# Side-chain swaps in a minibinder for a START domain protein

The target is a START domain-containing protein from Winogradskyella. Its binding site combines nonpolar side chains from strands, loops and helices with several charged and polar groups. The binder is a 69-residue, three-helix miniprotein that meets this site mainly through helix 3.

Target sequence: MREIKIIFFAIGTFFGIENSSIFSVTTTVNIDTKQRIISITQENLFALSRSAEDSINIYNQLLKIGRPKDEVPSWRDEFKDYEFKTIELISDKNNNQLNAKIQLKYNHQKQLEDYAIDYVSDSNEYALINIDSWNISTEKGSLKENFWYFDSDISFTLSPTKTMPEAYKIHKTSLYNYWEKIKQ

Starting binder: SEADELFEKYLEKFEEMKKAGASREELIELSKDFKERLKEIVEKSGDPSDFGKLLQFASIAEFNLYKVQ

Computed backbone of the complex, before any changes:
Amino acid sequence: MREIKIIFFAIGTFFGIENSSIFSVTTTVNIDTKQRIISITQENLFALSRSAEDSINIYNQLLKIGRPKDEVPSWRDEFKDYEFKTIELISDKNNNQLNAKIQLKYNHQKQLEDYAIDYVSDSNEYALINIDSWNISTEKGSLKENFWYFDSDISFTLSPTKTMPEAYKIHKTSLYNYWEKIKQ
Amino acid sequence: SEADELFEKYLEKFEEMKKAGASREELIELSKDFKERLKEIVEKSGDPSDFGKLLQFASIAEFNLYKVQ
Repeated sequence: MREIKIIFFAIGTFFGIENSSIFSVTTTVNIDTKQRIISITQENLFALSRSAEDSINIYNQLLKIGRPKDEVPSWRDEFKDYEFKTIELISDKNNNQLNAKIQLKYNHQKQLEDYAIDYVSDSNEYALINIDSWNISTEKGSLKENFWYFDSDISFTLSPTKTMPEAYKIHKTSLYNYWEKIKQ
Repeated sequence: SEADELFEKYLEKFEEMKKAGASREELIELSKDFKERLKEIVEKSGDPSDFGKLLQFASIAEFNLYKVQ
């Protein structure tokens, strides 16, 4: 059985972190299928923390992702053949937010299947599986049954926390301060 | 954890049913039941790590459902 291994709003999945616990409030994905470039903007990275143990786990995950100064990120093995792969963590002091930008240049159209995107040769379209929990929104895509269809320009936004249970909302923690501390 | 055990049982049942020739509709119903039970477990738990599992396991379930080839 093939599993989805990369989840756009779960930054740790790009780095092979099991049970990733860092998520973005809003994630914007743009794929230029002609240049084979995936551009991902993750806004307001957060984690849920109830305890000092949770906070330690969050710091360790963030350290593995951002790797300050001279270290090369440990990208998941699925990316080893990509032409380039970059990650930037961006502090926004005014909004007390940590954001991320990820850019990937894949080699083969089939690699989009790792992101739940298939090429439909009969119609020359790209089909994104409408994963309900992702709360997908797009101005360019058309929803037909269980798929969002795009031409060569794939663009959409994910909002997986839209219906976060109340029990978790009080534990939501911005990662701005975590990253500022790690950068020191 | 209860969420991990539920997910493992779901994956095992999904594969068993797929090998036995279950229809897409039967697999949809299995996956729908799994997601409902998972949501209940996570809502009762209140454990931050279970929210991450809700998002990840539901994503995997829906991916496997529509990538059946």

All structures are computed, and every outcome is a prediction drawn from the modeled interface, not a measurement. Each variant is made from, and compared with, the working design, meaning the best design so far.

## Helix 3 and its neighbors

F14V/E15W/Y66S is computed to be strongly unfavorable. Binder Tyr66 lies against target Ile129 and hydrogen-bonds to Asn146. The shorter serine touches Ile129 and Phe147 but loses that bond. On helix 1, neither new residue keeps hold of target Met1. The missing hydrogen bond is a plausible cost, though the three swaps cannot be separated.

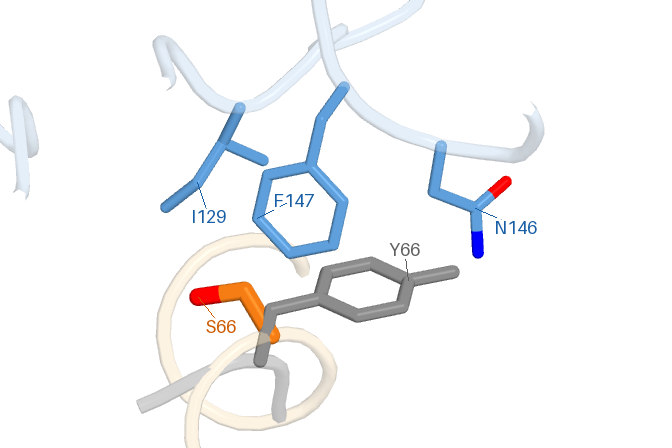
Y66S, with the old side chain in gray, the new one in orange, and target Ile129, Asn146 and Phe147 in blue. These views use one predicted model apiece and draw its polar contacts as dashes; the text counts only contacts that most of the models share.

E15A/Q56H/F63V is computed to be unfavorable. The ring of binder Phe63 spans target Arg2, Ile4, Ala116 and Ile129, while valine reaches only Ile4. Binder His56 meets target Ile7 as glutamine does, and Ala15 gives up only a faint touch of target Met1. Position 63 loses the most contact, but that does not establish it as the cause.

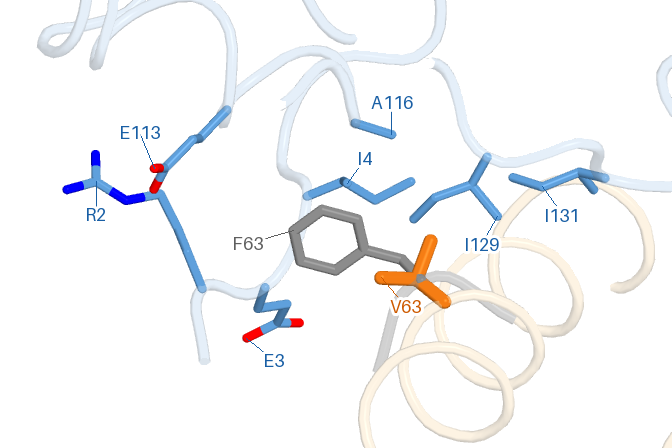
F63V among target Arg2, Ile4, Ala116 and Ile129.

For F14R/P48H/E62A, the computed effect is strongly unfavorable. At the start of helix 3, binder His48 adds hydrogen bonds to target Asp54 and the Arg50 backbone. However, binder Ala62 cannot make glutamate's bond to the target Asp132 backbone, and Arg14 leaves target Met1. These losses, or the removal of a proline well suited to starting a helix, may outweigh the new bonds.

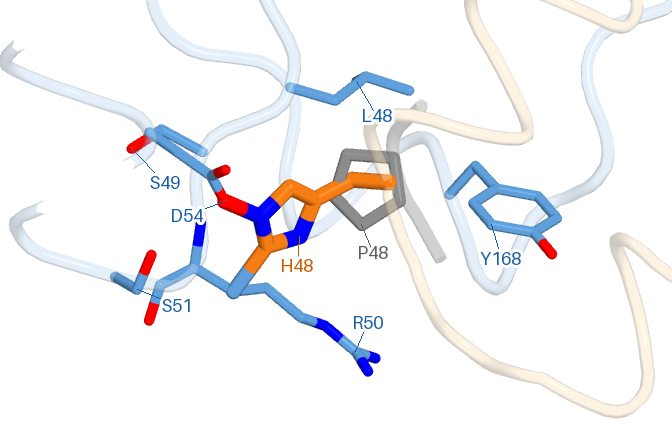
P48H beside target Leu48, Ser49, Arg50 and Asp54.

G46P/P48F/Q56E is also computed to be unfavorable. Binder Gly46, in the loop before helix 3, makes a backbone hydrogen bond to target Arg50 that is lost with proline, perhaps because its ring restricts the loop. Binder Phe48 trades target Arg50 for Ser49 and Asp54, and Glu56 loses target Ile7.

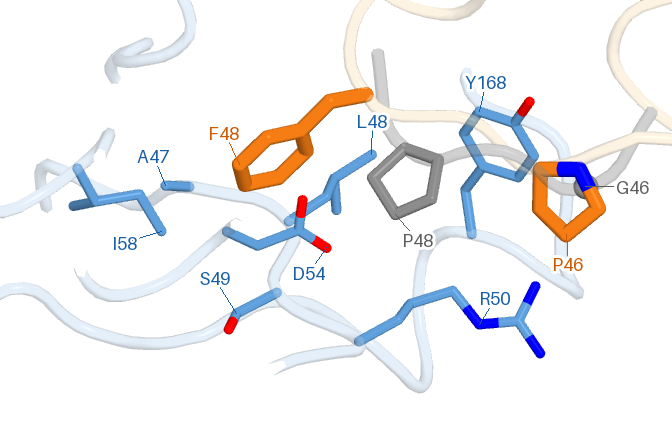
P48F and G46P near target Leu48, Arg50, Asp54 and Tyr168.

## The middle of helix 3

The single swap K53E is computed to be unfavorable. Lysine and glutamate both only graze target Asn19, so the direct contacts do not explain the result. Elsewhere, gains and losses are mixed. The charge reversal may be poorly tolerated on an already acidic binder.

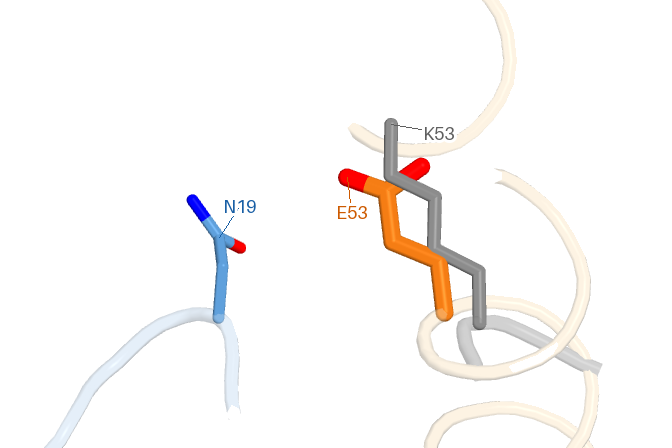
K53E beside target Asn19.

A58M is computed to be favorable and becomes the working design. Binder Ala58 scarcely reaches target Ser133, whereas the longer, flexible methionine rests against it. Binder Ile60 also gains contact with target Glu3. Methionine probably fills space that alanine leaves open.

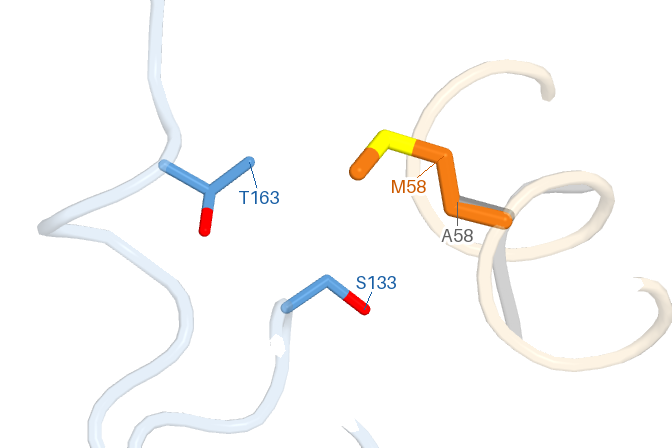
A58M with target Ser133 and Thr163.

## Helix 2, the connecting loop and the face of helix 3

K39Y/G46L/F63V is computed to be favorable, and all three swaps carry forward. Binder Tyr39 lies against target Pro165, where lysine has no steady partner. Binder Leu46 keeps the backbone bonds to target Arg50 and Tyr168 and adds nonpolar contact with Ala167 and Tyr168. Binder Ser45 also gains a hydrogen bond to that tyrosine.

The binder's Val63 again reaches only target Ile4. Since F63V appears in both a favorable and an unfavorable variant, the added packing at 39 and 46 is the likelier source of the gain.

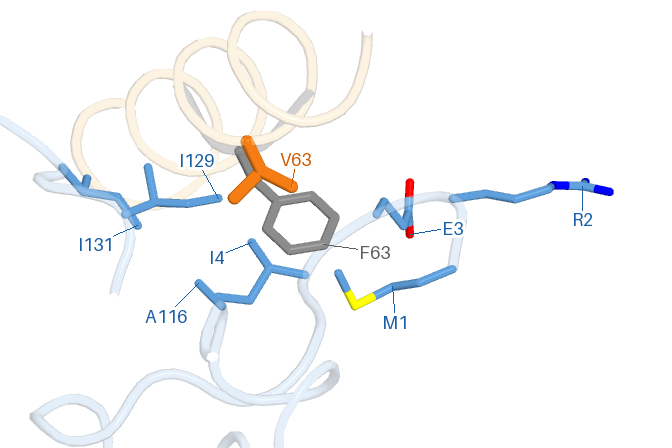
F63V near target Arg2, Glu3, Ile4, Ala116 and Ile129.

S59A gives an unfavorable computed result. Binder Ser59 hydrogen-bonds to target Trp134. Alanine touches Trp134 and Ile131 but has no hydroxyl to offer. Binder Glu62 gains bonds to the target backbone, while Lys35 loses a salt bridge to target Asp132. The serine's bond appears to be worth more than the nonpolar contact that replaces it.

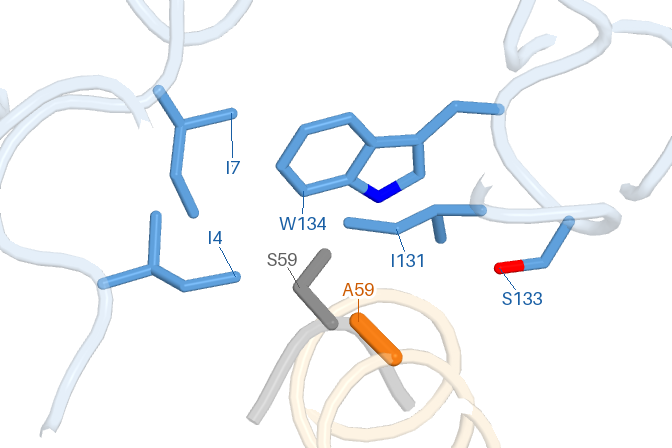
S59A beside target Ile131, Ser133 and Trp134.

S45R/L46G/D50N is computed to be strongly unfavorable. Binder Arg45 loses serine's bond to target Tyr168 and merely brushes the like-charged Arg50. Returning binder position 46 to glycine removes its contacts with target Ala167 and Tyr168, while position 50 stays marginal. Together, these changes suggest that the hold on Tyr168 matters.

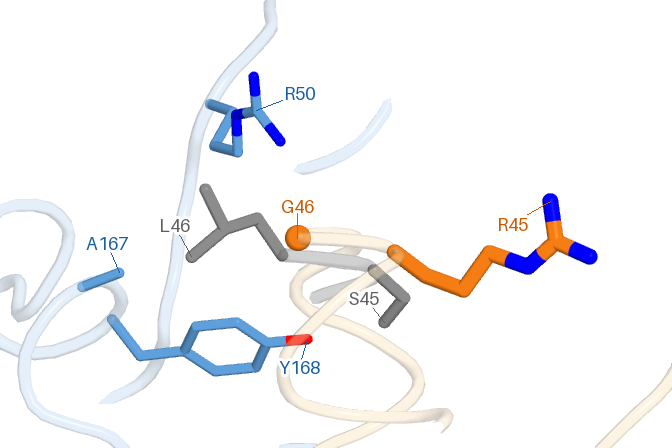
L46G and S45R with target Arg50, Ala167 and Tyr168.

With F51W, the computed change is unfavorable. Binder Phe51 sits in a hydrophobic patch formed by target Phe23, Phe46, Leu48, Met164 and Tyr168. Tryptophan reaches more of the target stretch from Pro160 to Pro165 but loses Phe46, and binder Leu55 loses target Thr163. The larger ring may fit less well despite touching more.

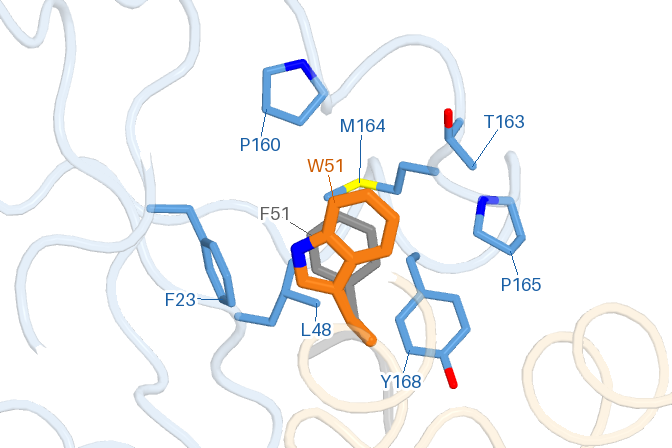
F51W among target Phe23, Leu48, Pro160, Met164 and Tyr168.

## The binder's C-terminal end and the connecting loop

K67R is computed to be neutral and is not kept. Both side chains form a salt bridge with target Asp118 and lean on Ile129. Arginine adds a hydrogen bond to the target Glu113 backbone, with no evident benefit.

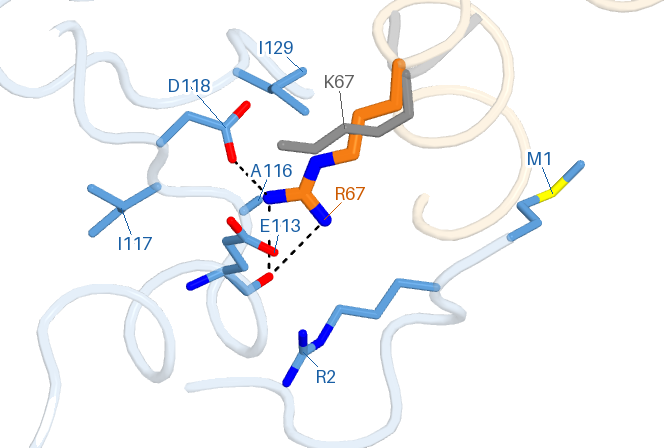
K67R near target Glu113, Asp118 and Ile129.

A3V/Y66E/K67R, computed to be favorable, becomes the working design. Binder Glu66 preserves the hydrogen bond to target Asn146 and the contacts with Ile129 and Phe147. Binder Arg67 pairs with target Asp118 and now lies against Glu113 as well as bonding to its backbone. Binder Val3 has no steady target contact. Because K67R alone is neutral, the gain probably involves one of the other swaps or the combination, but the contacts do not settle which.

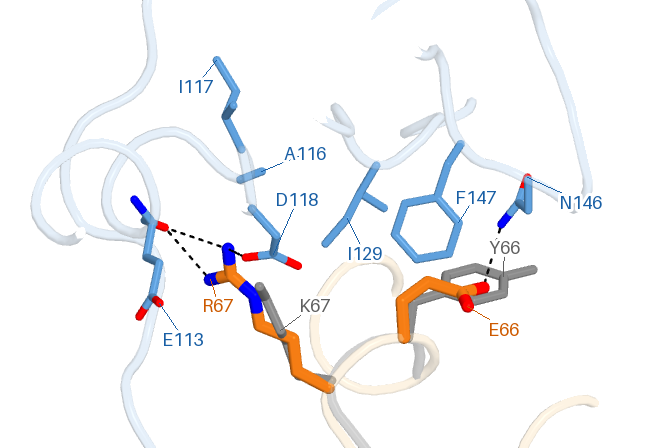
K67R and Y66E with target Glu113, Asp118, Ile129, Asn146 and Phe147.

The computed effect of E43I/D47Y/R67L is strongly unfavorable. Binder Leu67 abandons target Asp118, Glu113 and Ile129 and touches Arg2 instead. Binder Ile43 and Tyr47 keep their predecessors' contacts, but nearby Val42, Ser45 and Leu46 lose hydrogen bonds to target Tyr168. Either the missing salt bridge or the disturbed loop could account for the drop.

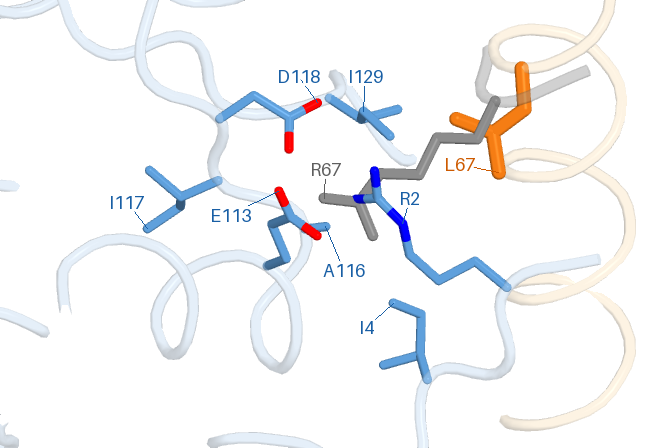
R67L near target Arg2, Glu113, Asp118 and Ile129.

D47E is computed to be neutral, so aspartate stays. This binder loop residue bonds to target Tyr168 through its backbone, which may be why a longer acid changes little. Binder Ser45 loses its own bond to Tyr168, suggesting that this bond alone is dispensable.

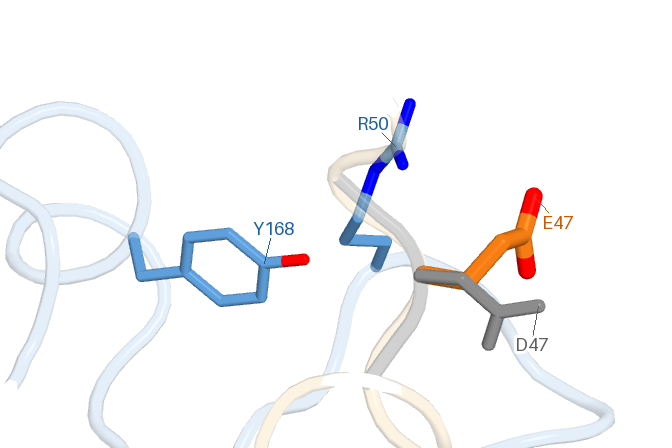
D47E beside target Arg50 and Tyr168.

## Helices 1 and 2 at the periphery

F14M makes no appreciable computed difference and is not carried forward. Binder Phe14 touches target Met1, whereas methionine finds no steady partner. That contact seems to contribute little, so its loss is unlikely by itself to explain the earlier variants containing F14V or F14R.

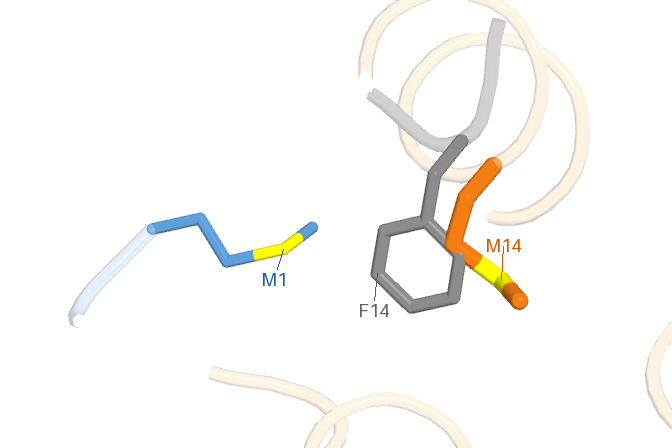
F14M beside target Met1.

R24Y is likewise computed to be neutral, and arginine stays. Neither side chain at this helix 2 position holds any contact with the target. Binder Gln56 loses target Ile7 without apparent cost.

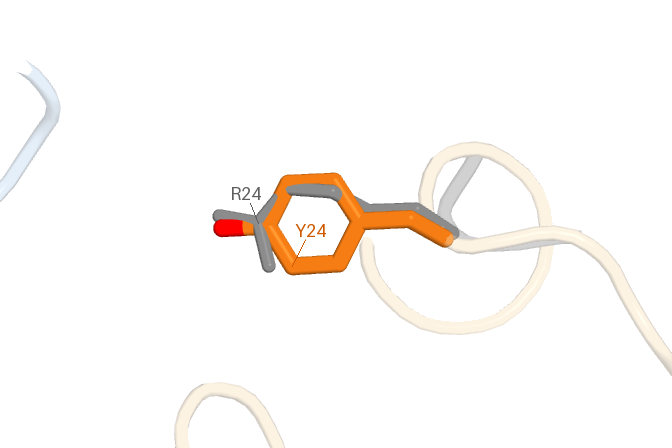
R24Y, with no target residue close enough to be drawn.

## What this target wants from a binder

The best design overall is A3V/K39Y/G46L/A58M/F63V/Y66E/K67R. It is computed to be far more favorable than the start, and its interface is predicted with confidence.

Final binder: SEVDELFEKYLEKFEEMKKAGASREELIELSKDFKERLYEIVEKSLDPSDFGKLLQFMSIAEVNLERVQ

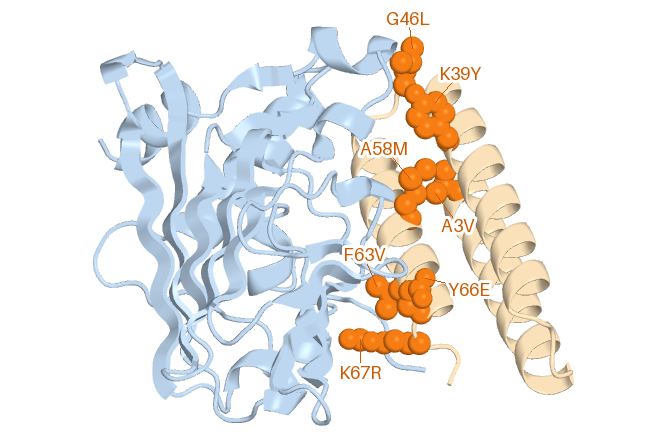
The final complex, with the target in pale blue, the binder in pale orange, and side chains that differ from the start as orange spheres.

The predictions favor a closely fitted, largely nonpolar face on helix 3. Binder Phe51 and Leu55 cover the patch around target Phe23, and Met58 extends to target Ser133. Within that face, binder Ser59 supplies a small polar partner for target Trp134.

On one side, the models favor surrounding target Pro165, Ala167 and Tyr168 with an aromatic residue at binder position 39, a leucine at 46 and backbone hydrogen bonds from the loop. On the other, they favor a residue at 66 long enough to hydrogen-bond to target Asn146, and lysine or arginine at 67 opposite target Asp118. Support for both sides comes mostly from combined swaps, so individual contributions remain uncertain.

Single swaps argue against tryptophan at binder position 51, glutamate at 53 and alanine at 59. Combined swaps advise caution over replacing binder Pro48, shortening Glu62, or removing the charge at 67. Extra contacts alone do not ensure better predicted binding, especially when they come at the expense of existing hydrogen bonds or hydrophobic fit.